Designing a Minibinder for an Anti-Sigma Factor Antagonist

The target is an anti-sigma factor antagonist from Desulfovibrionaceae, or possibly one domain of it.

Target sequence: MELSAQLSGTCLVATVGVSEVDHTVSDDFRDALLSRYERAGAVDLLLDLTQVAFMDSKAIGAMVSVRKAVAAKDGRMGLCGLHPHVAKIVRVVTLGAIFDVFADADQGLAQYR

The binder has 79 residues and starts as: GEEEEEEDDEDRRGILRVIRSILKIILILALRLRRRAGEDEEEARELREDIRFLYNLAASIVREYFDGDYEEFFRALRR

Here is the predicted structure of the unmutated complex.
Amino acid sequence: MELSAQLSGTCLVATVGVSEVDHTVSDDFRDALLSRYERAGAVDLLLDLTQVAFMDSKAIGAMVSVRKAVAAKDGRMGLCGLHPHVAKIVRVVTLGAIFDVFADADQGLAQYR
Amino acid sequence: GEEEEEEDDEDRRGILRVIRSILKIILILALRLRRRAGEDEEEARELREDIRFLYNLAASIVREYFDGDYEEFFRALRR
């Protein structure tokens, strides 16, 4: 899974390098995110979805698993750069109750600082 | 500690609010499907696809958050 990550203070900014995250890659997506988050010793996580035009139900479930790990460290988890498809899901099912939403990673970093 | 338990309860309440929202939307769409099936088959097909997506989403969230412990999920949902 193409995933790059950079630590800014105690916040990890993870950038997803694929255009679609679906059931064929959702386990790898979850595991790669968790591995990068834990190895970095981060507290907060910003997931940059600027390149991600599509997510299915299993991909969103995978994000919940990652959020669970972040919450266990009293961290905050935010989603950045949402395309219309993902943004619609977030709005309709009220994922804003469990994820912060930012226009981009810079906005998220400013808020988590 | 009590502080950790309060944070876990708040985290769980957020997850349950999302799940309850999904279930409410499924009900709304199912009622619309019952009215529209036979009148507008393209809309009926789209409604069935949306319901299936939402059902799978709720199931995925439960599986990931409760680690497949559906008894714990049902207990949490009743509170």
């Amino acid at each position: 899974m193409e995933l790059s990550a950079q630590l800014s203070g105690t916040c990890l900014v993870a950038t997803v390098g694929v255009s679609e995250v679906d059931h064929t890659v959702s386990d790898d997506f979850r595991d790669a995110l968790l591995s990068r988050y834990e190895r970095a010793g981060a507290v907060d996580l910003l997931l940059d979805l600027t390149q991600v035009a599509f997510m299915d139900s299993k991909a969103i479930g995978a994000m919940v698993s990652v959020r669970k790990a972040v919450a266990a460290k009293d961290g905050r988890m935010g989603l950045c750069g949402l395309h219309p498809h993902v943004a619609k899901i977030v709005r309709v099912v009220t994922l804003g109750a469990i994820f912060d939403v930012f226009a981009d990673a810079d906005q998220g970093l400013a808020q988590y600082r | 500690g009590e502080e950790e338990e309060e944070e876990d309860d708040e985290d769980r309440r957020g997850i349950l609010r999302v799940i309850r929202s999904i279930l409410k939307i499924i009900l709304i769409l199912a009622l619309r499907l019952r009215r529209r099936a036979g009148e507008d088959e393209e809309e009926a097909r789209e409604l069935r696809e949306d319901i299936r997506f939402l059902y799978n989403l709720a199931a995925s969230i439960v599986r990931e958050y409760f680690d497949g412990d559906y008894e714990e999920f049902f207990r949490a949902l009743r509170r």

The site is mostly helical. It includes the target's nonpolar I60, V64, I89, V92, V93, L95, A97 and I98, bordered by polar residues such as D56, S57, S65, R67 and K68. The binder faces it with helices 1 and 2.

All structures and outcomes here are computed, and none is measured. Each variant mutates the binder and is compared with the working design, the best so far.

Variant 1. N56->S, L57->W and Y65->E together are strongly disfavored by the calculation. In helix 2, L57 had rested against target S57, I60 and V93, and Y65 against target V64 and K68. No reliable pose emerges, so crowding by tryptophan and loss of the tyrosine ring are only possible causes.

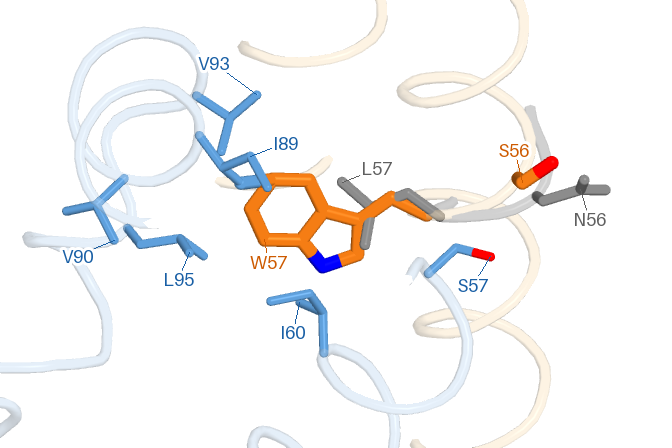
L57->W and N56->S near target S57, I60 and V93, with old side chains gray, new ones orange and target residues blue. Here and below, any dashes link polar atoms that lie close in one sampled model; the description keeps to bonds found in a majority of the models.

Variant 2. E7->T, V18->D and Y65->F give a far poorer predicted binder, again without a dependable pose. V18, in helix 1, had nestled against target L95 and I98. Burying a carboxylate there would plausibly be costly, though that mutation is not tested alone.

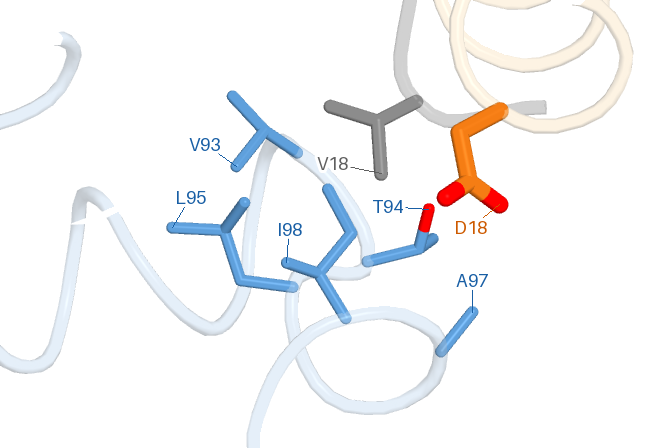
V18->D near target L95, A97 and I98.

Variant 3. V18->W with S60->Y is inferior by the score. The tryptophan keeps target L95 and I98, reaches V64 and V93, and hydrogen-bonds to T94 and the V93 backbone. The tyrosine meets target K58 and G61. Meanwhile, binder E64 loses its salt bridge to target R30, and binder I25 leaves target V92. Added bulk may disturb neighboring contacts.

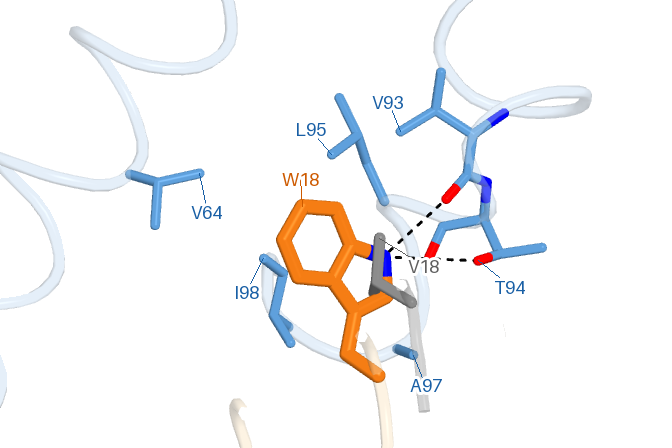
V18->W among target V64, V93, T94, L95 and I98.

Variant 4. S21->A, I25->R and E64->I are expected to enhance affinity. In helix 1, A21 settles against target V93, which serine only grazed, while R25 keeps target V92 but releases V93. In helix 2, I64 gives up the salt bridge to target R30 and adds contact with target V64 and a backbone hydrogen bond to K68. Nonpolar side chains may suit positions 21 and 64, but credit cannot be divided. All three mutations enter the working design.

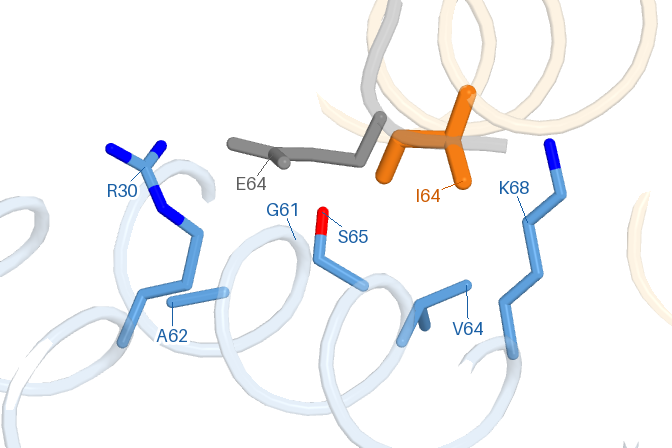
E64->I near target R30, G61, V64, S65 and K68.

Variant 5. The calculation disfavors A21->I with Y65->F. Phenylalanine keeps target V64 and K68 but, lacking the hydroxyl, loses a hydrogen bond to target R67. I21 extends to target T94, while binder R17 and V18 lose target A97 and L95, respectively. Either the missing hydroxyl or the added bulk could be responsible.

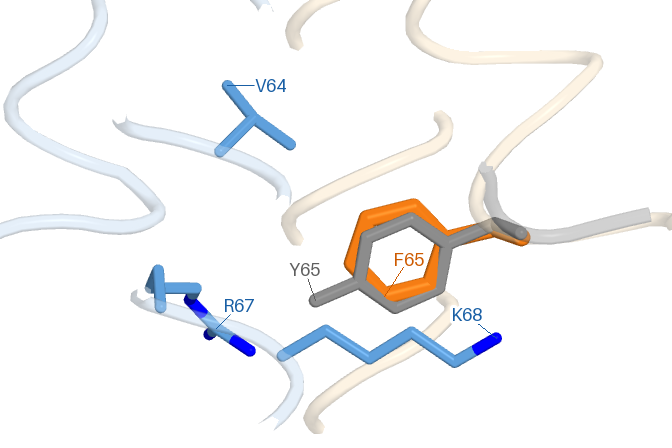
Y65->F beside target V64, R67 and K68.

Variant 6. F53->Q and L57->V are expected to reduce affinity sharply. In helix 2, the F53 ring had covered target D56, S57 and I89, whereas glutamine merely brushes S57. The shorter valine meets target S57 instead of I60 and V93. Both changes probably leave nonpolar surface uncovered.

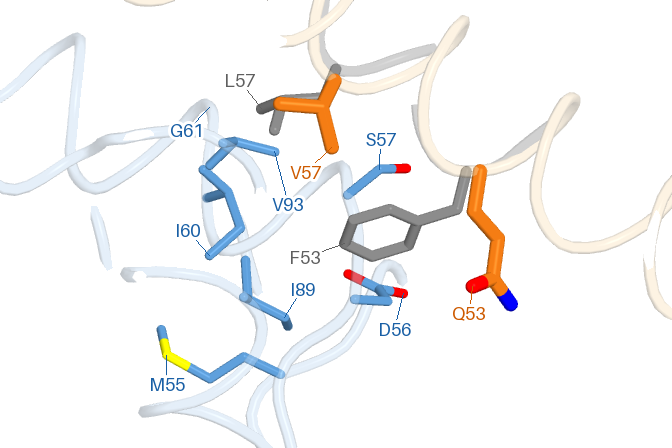
F53->Q and L57->V near target D56, S57, I60, I89 and V93.

Variant 7. R12->M and F73->M yield a better predicted binder. Neither position, in helices 1 and 3 respectively, touches the target consistently before or after. Binder I61 even loses target V64, and binder I64 loses target G61, so the contacts do not explain the gain. Both methionines join the working design.

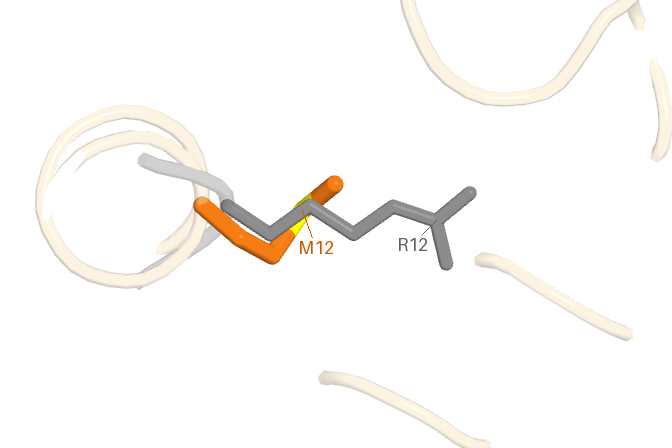
R12->M, with no target residue close enough to draw.

Variant 8. I15->A, A21->L and R25->K, all in helix 1, are markedly inferior by the score. Alanine no longer reaches target I98, leucine meets target T94 instead of V93, and lysine hardly reaches target V92. Binder R17, V18 and I22 also lose contacts. As in variant 5, a larger residue 21 may be displacing the helix.

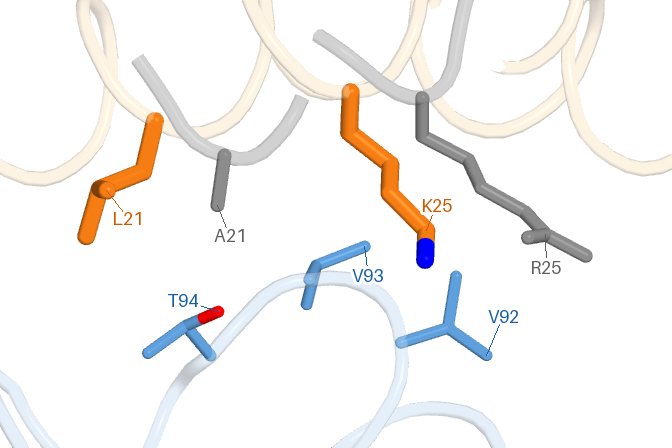
A21->L and R25->K beside target V92, V93 and T94.

Variant 9. D11->N with I22->Q is expected to reduce affinity. In helix 1, the salt bridge from D11 to target R67 becomes a hydrogen bond without charge pairing. Q22 still touches target V93, but offers a polar amide to a nonpolar side chain. Either mismatch could matter.

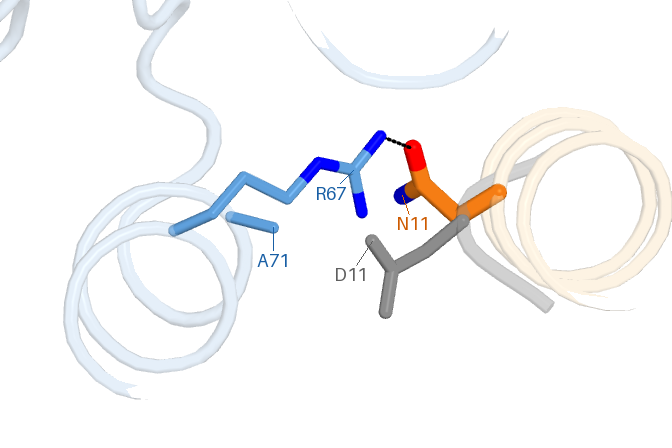
D11->N near target R67 and A71.

Variant 10. The calculation heavily disfavors F53->L, I64->N and Y65->D. Leucine only skims target S57 and I89, and asparagine loses the hold I64 had on target V64, S65 and K68. D65 forms a salt bridge with target K68 but abandons target V64. The new charge pair apparently cannot repay so much lost packing.

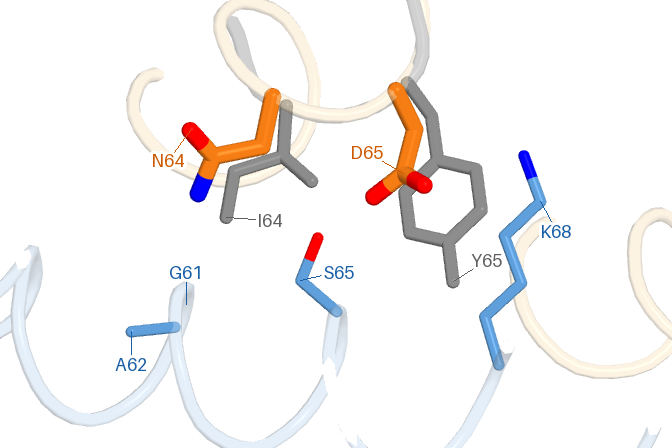
I64->N and Y65->D near target S65 and K68, with the old binder overlaid on the new pose.

Variant 11. G14->K, N56->G and R63->K leave predicted affinity about the same. K14, in helix 1, gains target A97 but brings positive charge near target R67, and these effects may cancel. Position 56 still only grazes target S57, and position 63 has no lasting contact. The working design is unchanged.

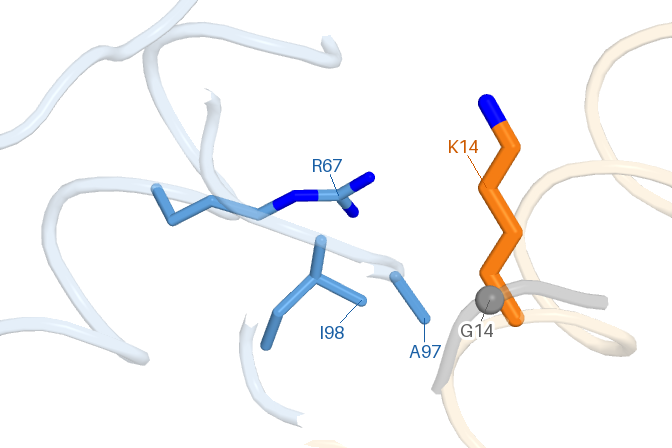
G14->K near target R67, A97 and I98.

Variant 12. I15->L, I64->Q and Y65->T make a much poorer predicted binder. Leucine preserves the contact with target I98. However, Q64 retains only target S65, and the short T65 scarcely reaches target V64 and K68. As in variant 10, the likely cost is lost nonpolar cover around target V64.

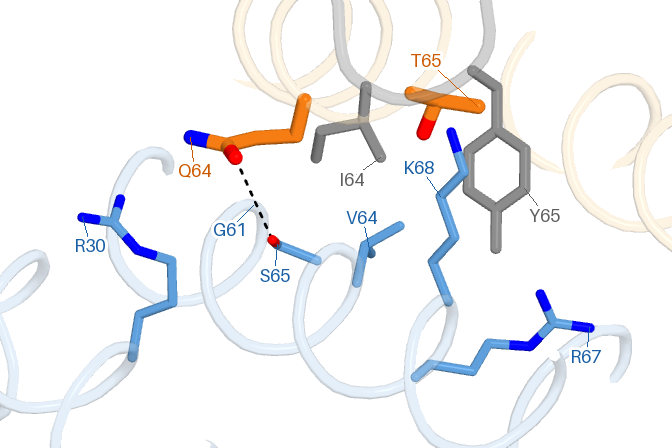
I64->Q and Y65->T near target V64, S65 and K68.

Variant 13. With R17->K, F53->Y and L57->H, affinity is expected to fall steeply. K17 keeps target A97, but Y53 makes only glancing contact with target M55 and I89. H57 touches target S57 and I60, while binder A21 and R25 lose target V93 and V92. Polar groups on these rings may fit poorly beside the target's isoleucines.

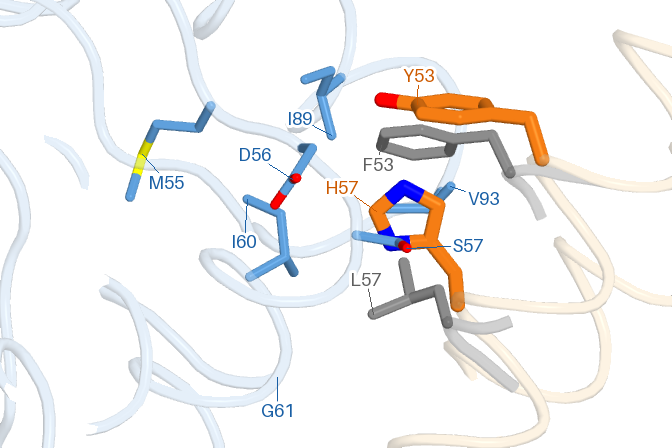
L57->H and F53->Y near target M55, S57, I60 and I89.

Variant 14. V18->G with F53->L is far inferior by the score. Glycine removes the side chain that sat against target L95 and I98, and may also loosen helix 1. L53 keeps target I89 but loses D56 and S57, suggesting that leucine cannot span the surface the ring covered.

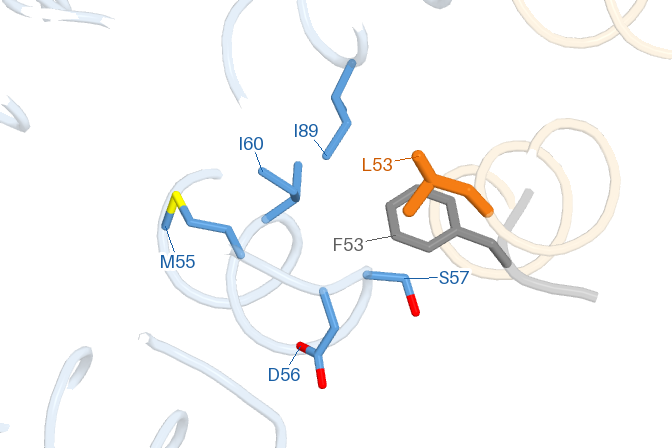
F53->L near target D56, S57 and I89.

Variant 15. G14->R, N56->R and I64->S are disfavored by the calculation. R14 approaches the like-charged target R67 without the A97 contact lysine made, and R56 remains marginal. S64 touches target G61, V64 and S65 and hydrogen-bonds to the G61 backbone, but loses K68. Repulsion and a smaller nonpolar surface may both contribute.

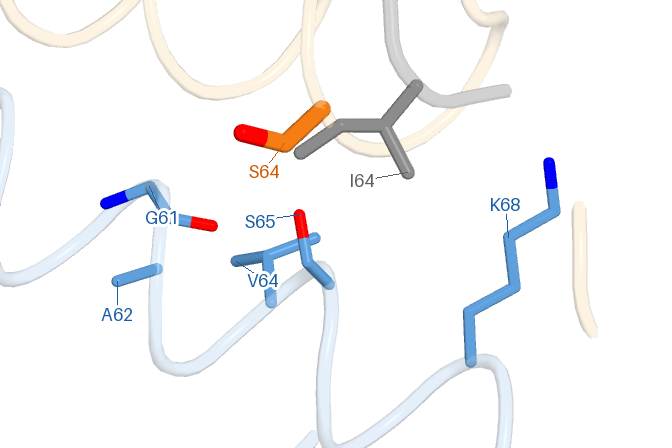
I64->S near target G61, V64, S65 and K68.

Variant 16. V18->I and L57->F produce a poorer predicted binder. I18 adds target A97 to L95 and I98, while F57 extends from target I60 to G61, V64, V93 and L95. These richer contacts do not explain the decline, though crowding is possible.

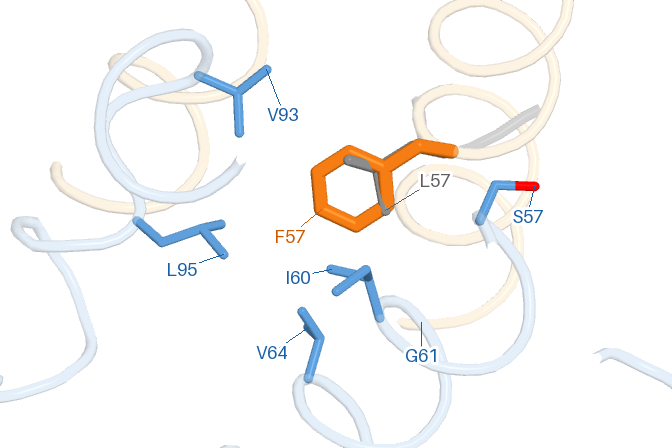
L57->F among target I60, G61, V64, V93 and L95.

The best design overall is variant 7, carrying R12->M, S21->A, I25->R, E64->I and F73->M. It is a better predicted binder than the start, and its interface is modelled with confidence.

Final sequence: GEEEEEEDDEDMRGILRVIRAILKRILILALRLRRRAGEDEEEARELREDIRFLYNLAASIVRIYFDGDYEEMFRALRR

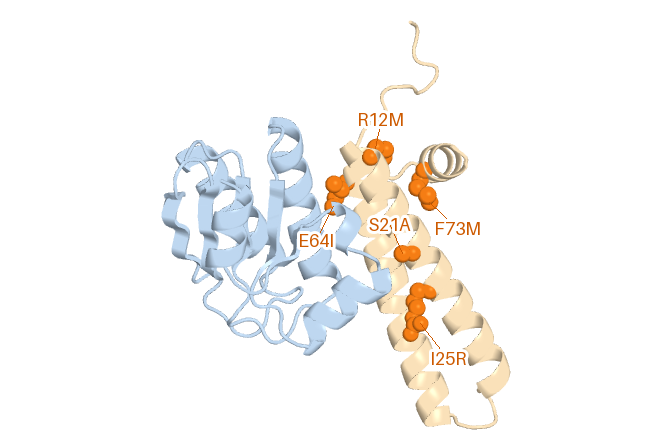
The final complex, with the target pale blue, the binder pale orange and side chains that differ from the start as orange spheres.

The predictions favor closely fitted nonpolar side chains with charges at the margins, although every variant combines mutations, so individual preferences are inferred. On binder helix 1, they favor aliphatic I15 and V18 against target I98, with V18 also meeting L95, and small A21 plus nonpolar I22 against target V93. Acidic D11 pairs with target R67, while the long R17 and R25 side chains reach target A97 and V92.

On binder helix 2, they favor the F53 ring over target D56, S57 and I89, medium-sized L57 against target I60, and I64 with aromatic Y65 around target V64 and K68. They argue against enlarging binder positions 18, 21 or 57, shrinking 15, 18, 53 or 65, and adding polarity at 18, 22, 53, 57 or 64. Extra contacts alone do not ensure a better predicted binder.